# Side-chain requirements of a nanobody against a Cardiobacteriaceae HPr protein

A helical protein surface that mixes charged, polar and aliphatic side chains poses a problem of balance. A binder must cover the exposed hydrocarbon while leaving nearby polar groups either hydrated or hydrogen bonded. Here a nanobody (VHH) faces such a site on an HPr-family phosphocarrier from Cardiobacteriaceae. All structures and binding effects described, however reasonable, are computed rather than measured.

Target sequence: MQEKNLTLNNPSGLHARPAKDFVQLAKGFEANVTIVKDGNEYNGKSLMKLLQAGLSKGDQLVLKTDGADEADALEKLADYITNLAE

Starting nanobody: EVQVVESGGGLVQPGGSLRLSCAASGFSLAEGGYAIGWYRQAPGNQHERVAIITAYGYTAYPDSVKGRFTISRDNAKNTGYLQMNSLKSEDTAVYYCATEMVDLSDNDIGYWGQGTQVTVSS

Here is the predicted structure of the unmutated complex.
């Protein structure tokens, strides 16, 4: 299992279009993907769960990956979040 | 009728290039919010995703092909592309185009093509 602390700096956070792209990217990894906000865990491969998390601009989260490809998943998904522009 | 068709495979020498196409018909890649992914499978191996372009344009590649493969999409032509440069013998595989959307039910909704053979041999 690997993890990384991230901050959402984009205007939309991880809502709507950014959330859909995140899920599409995440579903290609074998590793489990978890977003932690305020001590609550959300399935990063579930669009409904991510939208329920209410991840907005300025929020801090922990990205967790656990599985055979956890290192690659963490790298790619963290890069996605860090480089969001909208 | 809904379908996805790959084309552009073939025999090429090491160091060569190929461009694969993924033509979707019967549905709109852009309006449906589809990601496009390219997967490959060599005999005896599991499928490996070698490129993805998400519904809103984010691209990702595994280290094995990064810098050599480039995925793109042309939503007006309802078509995705995979440019493969500096091909190596280990790139020999059947390449599949996959389209995928997600909704609030977390169902996998998508269409795969039949595959196109890429053979890299001296």

Numbering is sequential along each chain and follows no antibody scheme. Each mutant is built on and compared with the current lead, initially the starting nanobody.

## CDR3 and the tip of CDR2

The replacement D108L removes a CDR3 aspartate that forms a salt bridge with target K27. Predicted binding is essentially unchanged, and D108 is retained. The leucine only grazes K27, binder E100 loses its backbone hydrogen bond to target Q24, and binder V102 loses contact with target K20 and Q24. The salt bridge appears dispensable, perhaps because water competes for both charges.

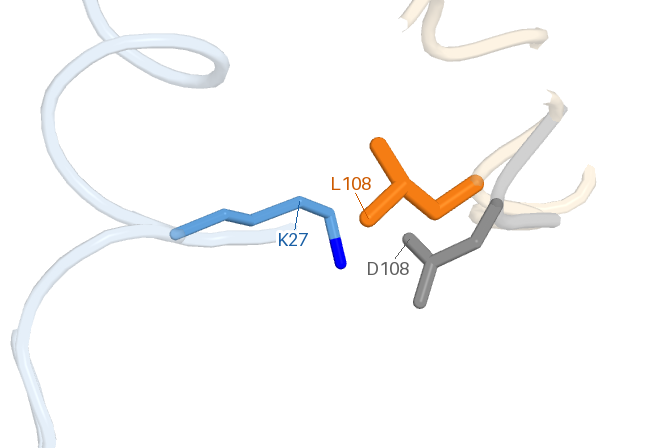
D108L beside target K27, with the old side chain in gray, the new one in orange and the target in blue. Only one of the repeated predictions is pictured each time, with dashes for its possible hydrogen bonds; the discussion ignores those that don't recur across predictions.

In CDR2, Y56P replaces a tyrosine that lies against target R17, K20 and D21 and hydrogen bonds to D21 through its backbone. The mutant is expected to be a much weaker binder. Its pose is uncertain, but proline lacks both the reach of tyrosine and a backbone NH, and either loss could matter.

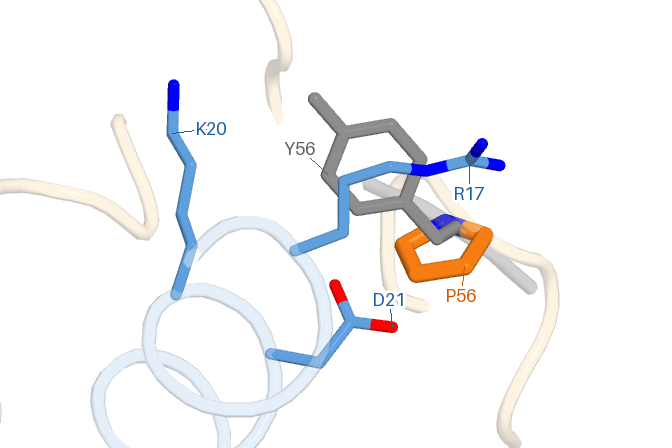
Y56P laid onto the earlier design's pose, with target R17, K20 and D21.

V102L enlarges a CDR3 valine nestled among target K20, V23, Q24 and K27. This is predicted to impair binding. The leucine cannot be placed reliably, so crowding is only a tentative explanation.

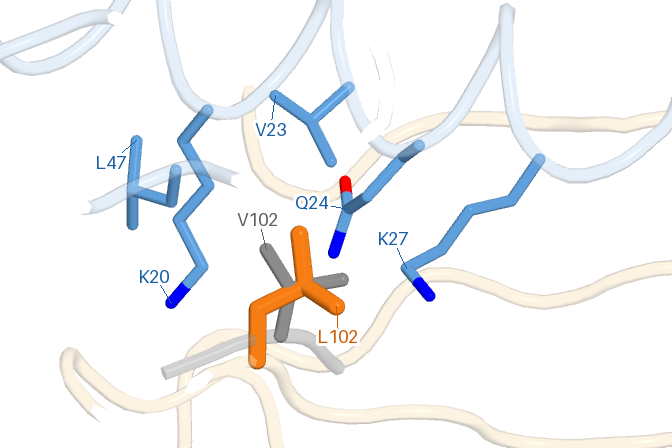
V102L among target K20, V23, Q24, K27 and L47.

E100L exchanges a CDR3 glutamate whose backbone hydrogen bonds to target Q24. The mutant is predicted to bind much more tightly and becomes the current lead. Leucine keeps that bond and adds contacts with target Q24 and K27, probably covering the methylene groups of these polar residues without the cost of desolvating a carboxylate.

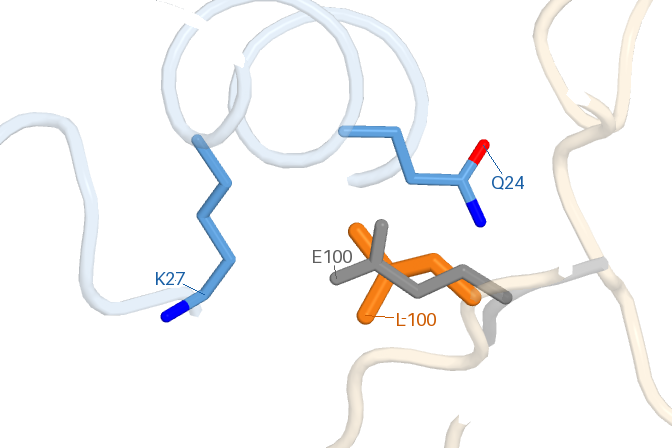
E100L with target Q24 and K27.

Y56M puts a flexible chain in place of the ring that meets target R17, K20 and D21. Weaker binding is predicted. Methionine preserves the R17 and D21 contacts, including the backbone bond, and reaches target P18 and E86, but loses K20. A broad ring may cover the arginine and lysine stems better.

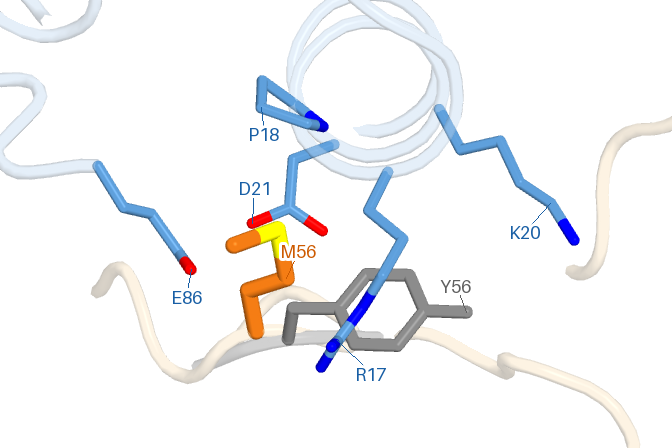
Y56M with target R17, P18, K20, D21 and E86.

V102L, now in the L100 background, again replaces the valine touching target K20, V23, Q24 and K27. The mutant is expected to be a weaker binder. Leucine keeps all these neighbors except K20, suggesting that the longer side chain seats less well against the helix.

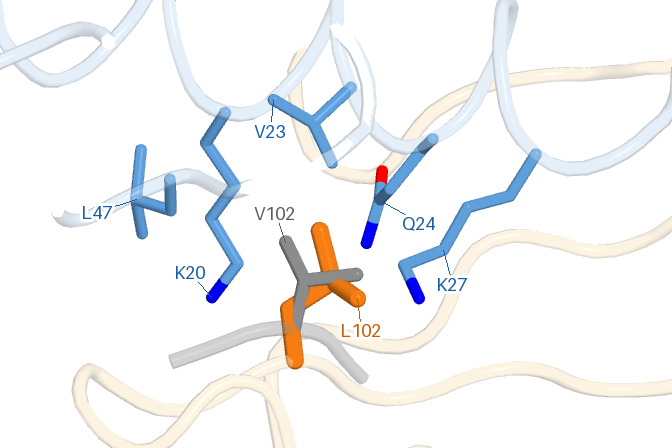
V102L with target K20, V23, Q24, K27 and L47.

## The body of CDR2

T54S+Y61W alters a threonine that touches and hydrogen bonds to target D21, and a tyrosine that only brushes target K76. The pair is predicted to impair binding severely. Both positions keep their contacts, while binder framework residue R49 gains interactions with target G28, F29 and D72. The contacts do not explain the loss, and neither replacement can be singled out.

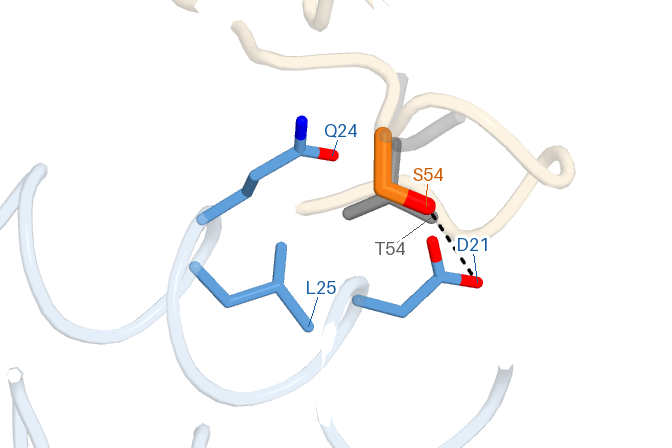
T54S with target D21, Q24 and L25.

I52Y+A55Q enlarges an isoleucine resting on target L25 and an alanine whose backbone hydrogen bonds to target D21 and Q24. This mutant is predicted to bind far more weakly. Y52 meets target K27, G28 and the Q24 backbone instead of L25, while Q55 still bonds to D21 and Q24. Binder T54 loses D21 and binder Y56 loses target K20, suggesting that the combined bulk displaces CDR2.

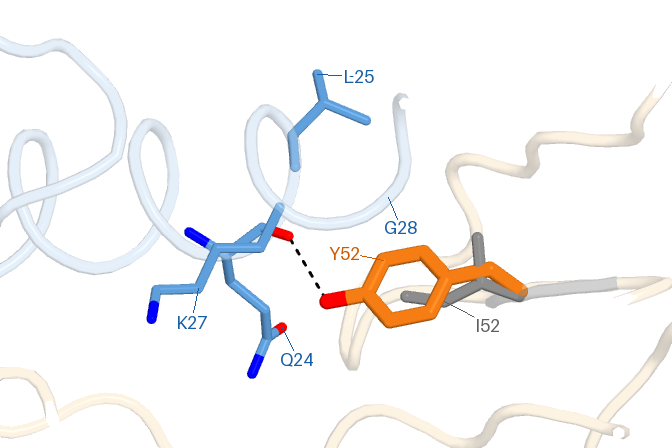
I52Y with target Q24, L25, K27 and G28, the old binder laid onto the new pose.

Y58L removes a tyrosine that contacts target L25 and Y80 and hydrogen bonds to target D79. A much weaker binder is expected. No dependable pose emerges, though leucine plausibly lacks the ring surface and reach this position needs.

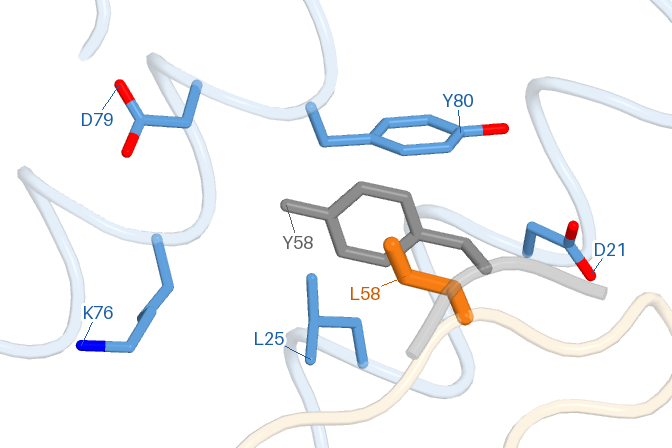
Y58L with target D21, L25, K76, D79 and Y80.

## Loops along the target helix

Y34G+L100R changes a CDR1 tyrosine at the fringe of target Q24, together with the leucine that covers target Q24 and K27. The combination is predicted to impair binding. G34 remains peripheral, and binder V102 gains target L47. R100 keeps the backbone bond and the K27 contact but no longer lies against Q24. A positive charge beside K27 may be unfavorable, although glycine could also loosen CDR1.

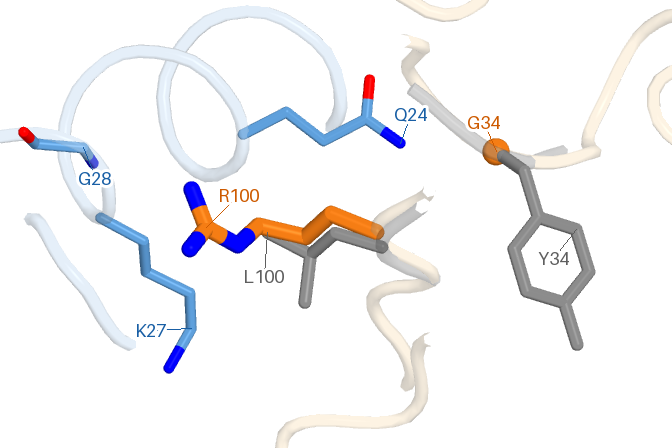
Y34G+L100R with target Q24, K27 and G28.

Y56V shortens the side chain that spans target R17, K20 and D21. The mutant is predicted to bind much more weakly, and its geometry is unresolved. Since methionine costs less than valine or proline, length probably helps here, with the aromatic ring best among those tried.

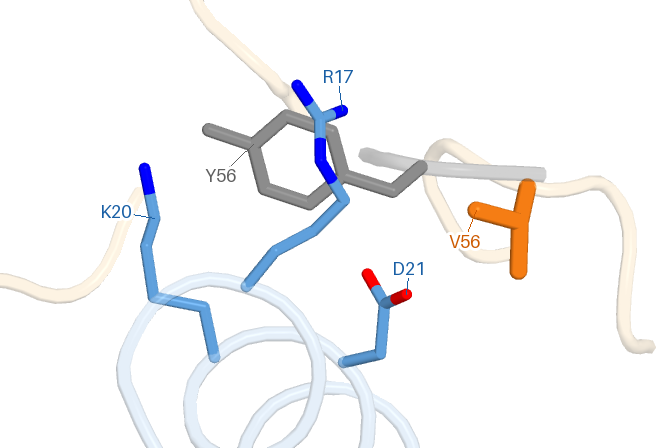
Y56V with target R17, K20 and D21.

V102F introduces a ring where valine meets target K20, V23, Q24 and K27. It is expected to give a weaker binder. Phenylalanine loses K20 and reaches target L47, which binder L104 gives up. As with leucine, the side chain seems too large for its niche.

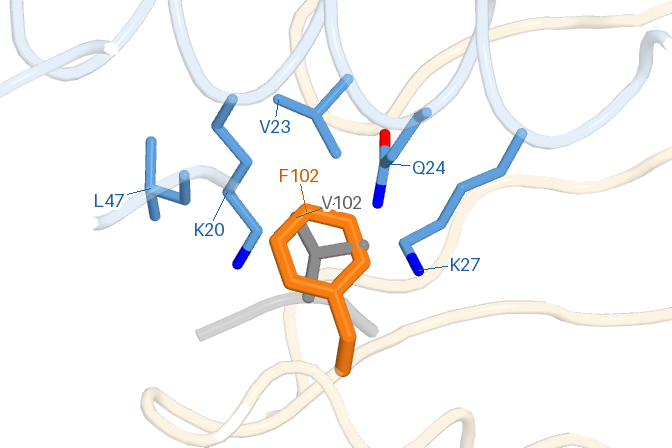
V102F with target K20, V23, Q24, K27 and L47.

## The flanks of the site

A60L+D103S changes two marginal contacts, a CDR2 alanine near target L25 and K76 and a CDR3 aspartate near target L47. The mutant is predicted to bind more tightly, and both replacements are carried forward. L60 settles against target L25, F29 and K76, whereas S103 stays peripheral. Binder T54 also gains L25, and binder Y58 loses its hydrogen bond to target D79. Filling a hydrophobic patch is a plausible cause, but A60L is not tested alone.

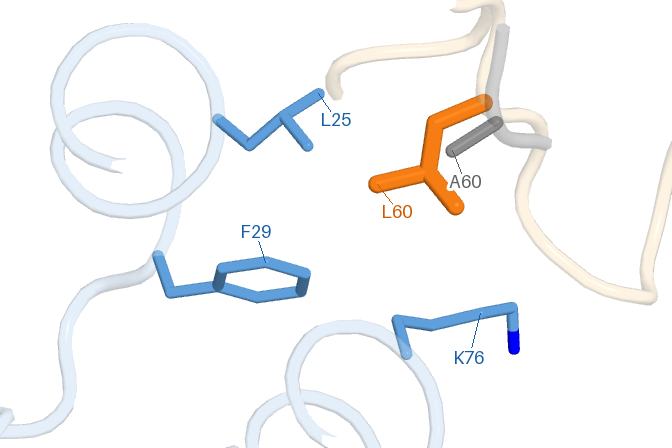
A60L with target L25, F29 and K76.

S103T adds a methyl group to the serine skimming target L47. Predicted binding is about the same, so serine stays. Threonine makes equally little contact, consistent with a position at the edge of the interface.

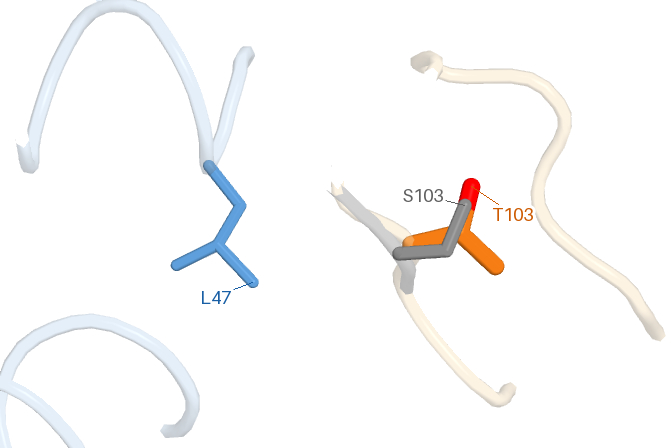
S103T near target L47.

## CDR1 and the base of CDR3

L100E restores glutamate in place of the leucine lying against target Q24 and K27. The reversion is predicted to impair binding. Glutamate keeps the backbone bond to Q24 and even forms a salt bridge with K27, but its packing is limited to that lysine. The ion pair apparently fails to repay desolvation and the loss of nonpolar surface.

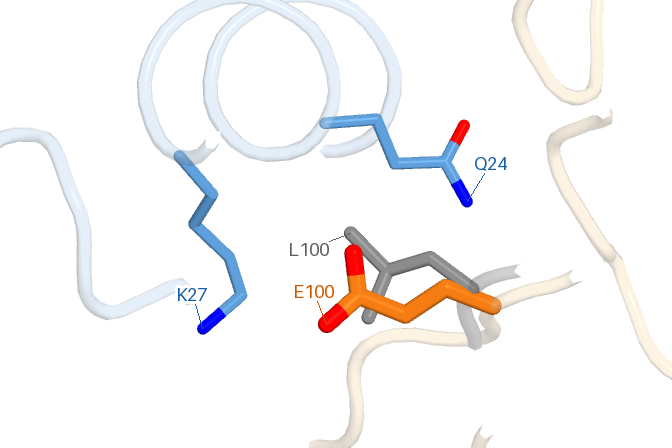
L100E with target Q24 and K27.

Y34S removes the CDR1 ring that has only glancing contact with target Q24. No appreciable change in binding is predicted, and the current lead keeps tyrosine. Serine is just as peripheral, so the ring seems to contribute little.

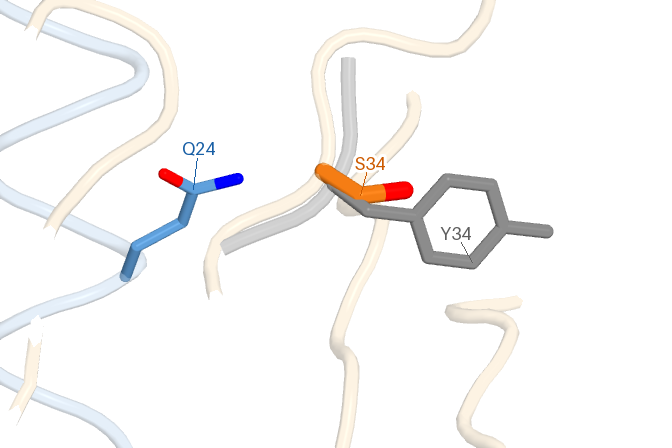
Y34S near target Q24.

A35S adds a hydroxyl to a CDR1 alanine that abuts target Q24. The mutant is expected to be a stronger binder and becomes the current lead. Serine touches Q24 without a new hydrogen bond to the target, and binder L100 ceases to lie against Q24. These contacts leave the gain unexplained.

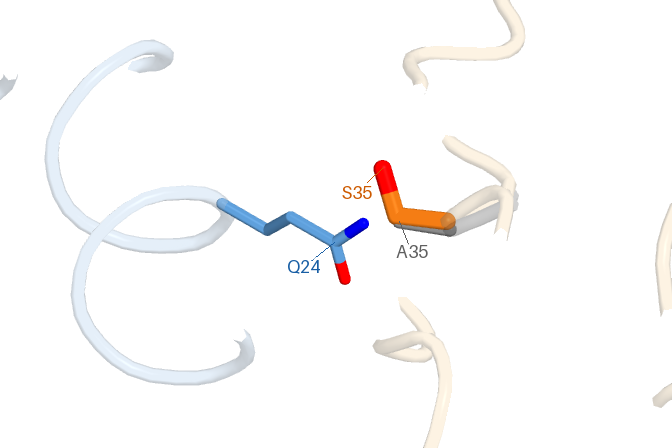
A35S beside target Q24.

S35T branches that same side chain next to target Q24. It is predicted to impair binding greatly. Threonine gains a hydrogen bond to Q24, but bonds from the binder L100 backbone to Q24 and from binder R49 to the target L25 backbone disappear. Binder V102 also trades target K20 for K27. The extra methyl probably shifts a closely fitted interface.

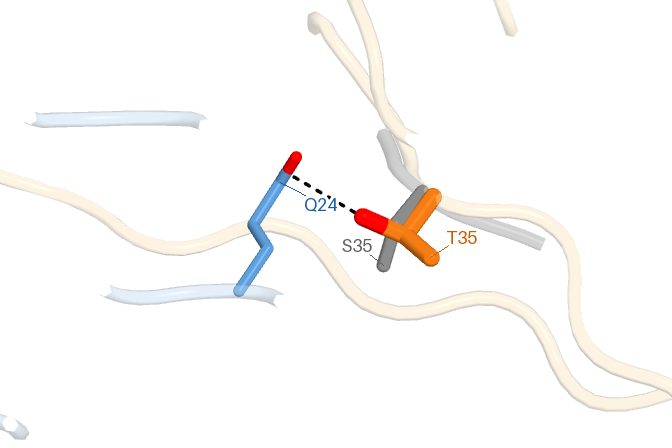
S35T beside target Q24.

G110E replaces a CDR3 glycine that has no persistent contact with the target. The mutant is predicted to bind more tightly and is adopted. Glutamate likewise makes no lasting contact, yet binder I52 and L100 gain packing against target Q24 and binder V102 gains target L47, while binder D108 loses packing against target K27. The effect is presumably indirect, perhaps through a less flexible CDR3.

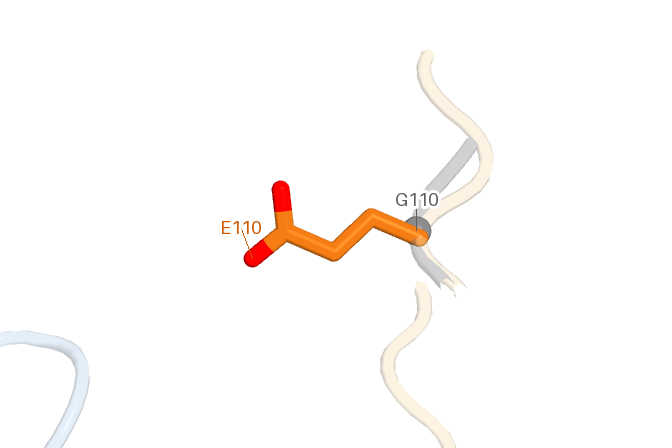
G110E, with no target residue close enough to be drawn.

## What the target favors

The best design overall carries A35S+A60L+E100L+D103S+G110E. It has a confidently modelled interface and is predicted to bind much more tightly than the starting nanobody.

Final nanobody: EVQVVESGGGLVQPGGSLRLSCAASGFSLAEGGYSIGWYRQAPGNQHERVAIITAYGYTLYPDSVKGRFTISRDNAKNTGYLQMNSLKSEDTAVYYCATLMVSLSDNDIEYWGQGTQVTVSS

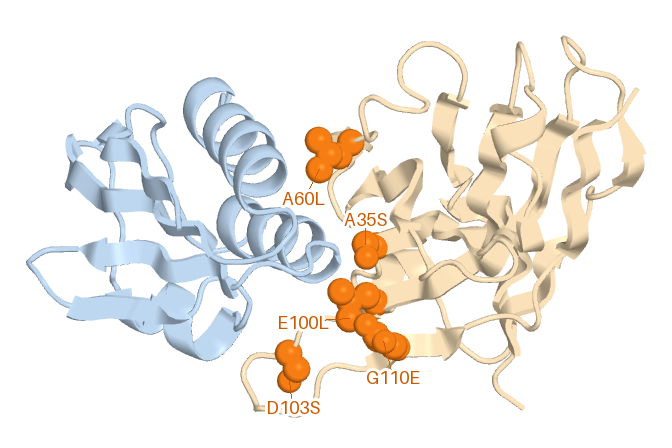
The final complex, with the target in pale blue, the binder in pale orange and side chains that differ from the start as orange spheres.

The predictions favor hydrogen bonds to target D21 and Q24, surrounded by well-fitted nonpolar contacts. The backbones of binder G33, A55, Y56 and L100 supply these bonds, along with the T54 side chain. On the binder, tyrosine is preferred at 56, against target R17 and K20, and at 58, against target L25 and Y80. Position 100 favors leucine beside target Q24 and K27, position 102 a compact valine, and position 35 serine. Leucine at 60 appears to suit the patch around target L25 and F29, though it is tested only alongside D103S. Glutamate at 110 helps without steady contact of its own.

The predictions argue against glutamate at binder position 100, even with a salt bridge available, and against threonine at 35, larger residues at 102 and loss of the ring at 56 or 58. They also disfavor the CDR2 pairs I52Y+A55Q and T54S+Y61W, whereas positions 34, 103 and 108 tolerate the single replacements tried. On this surface, predicted binding depends more on side-chain fit than on an added hydrogen bond or ion pair.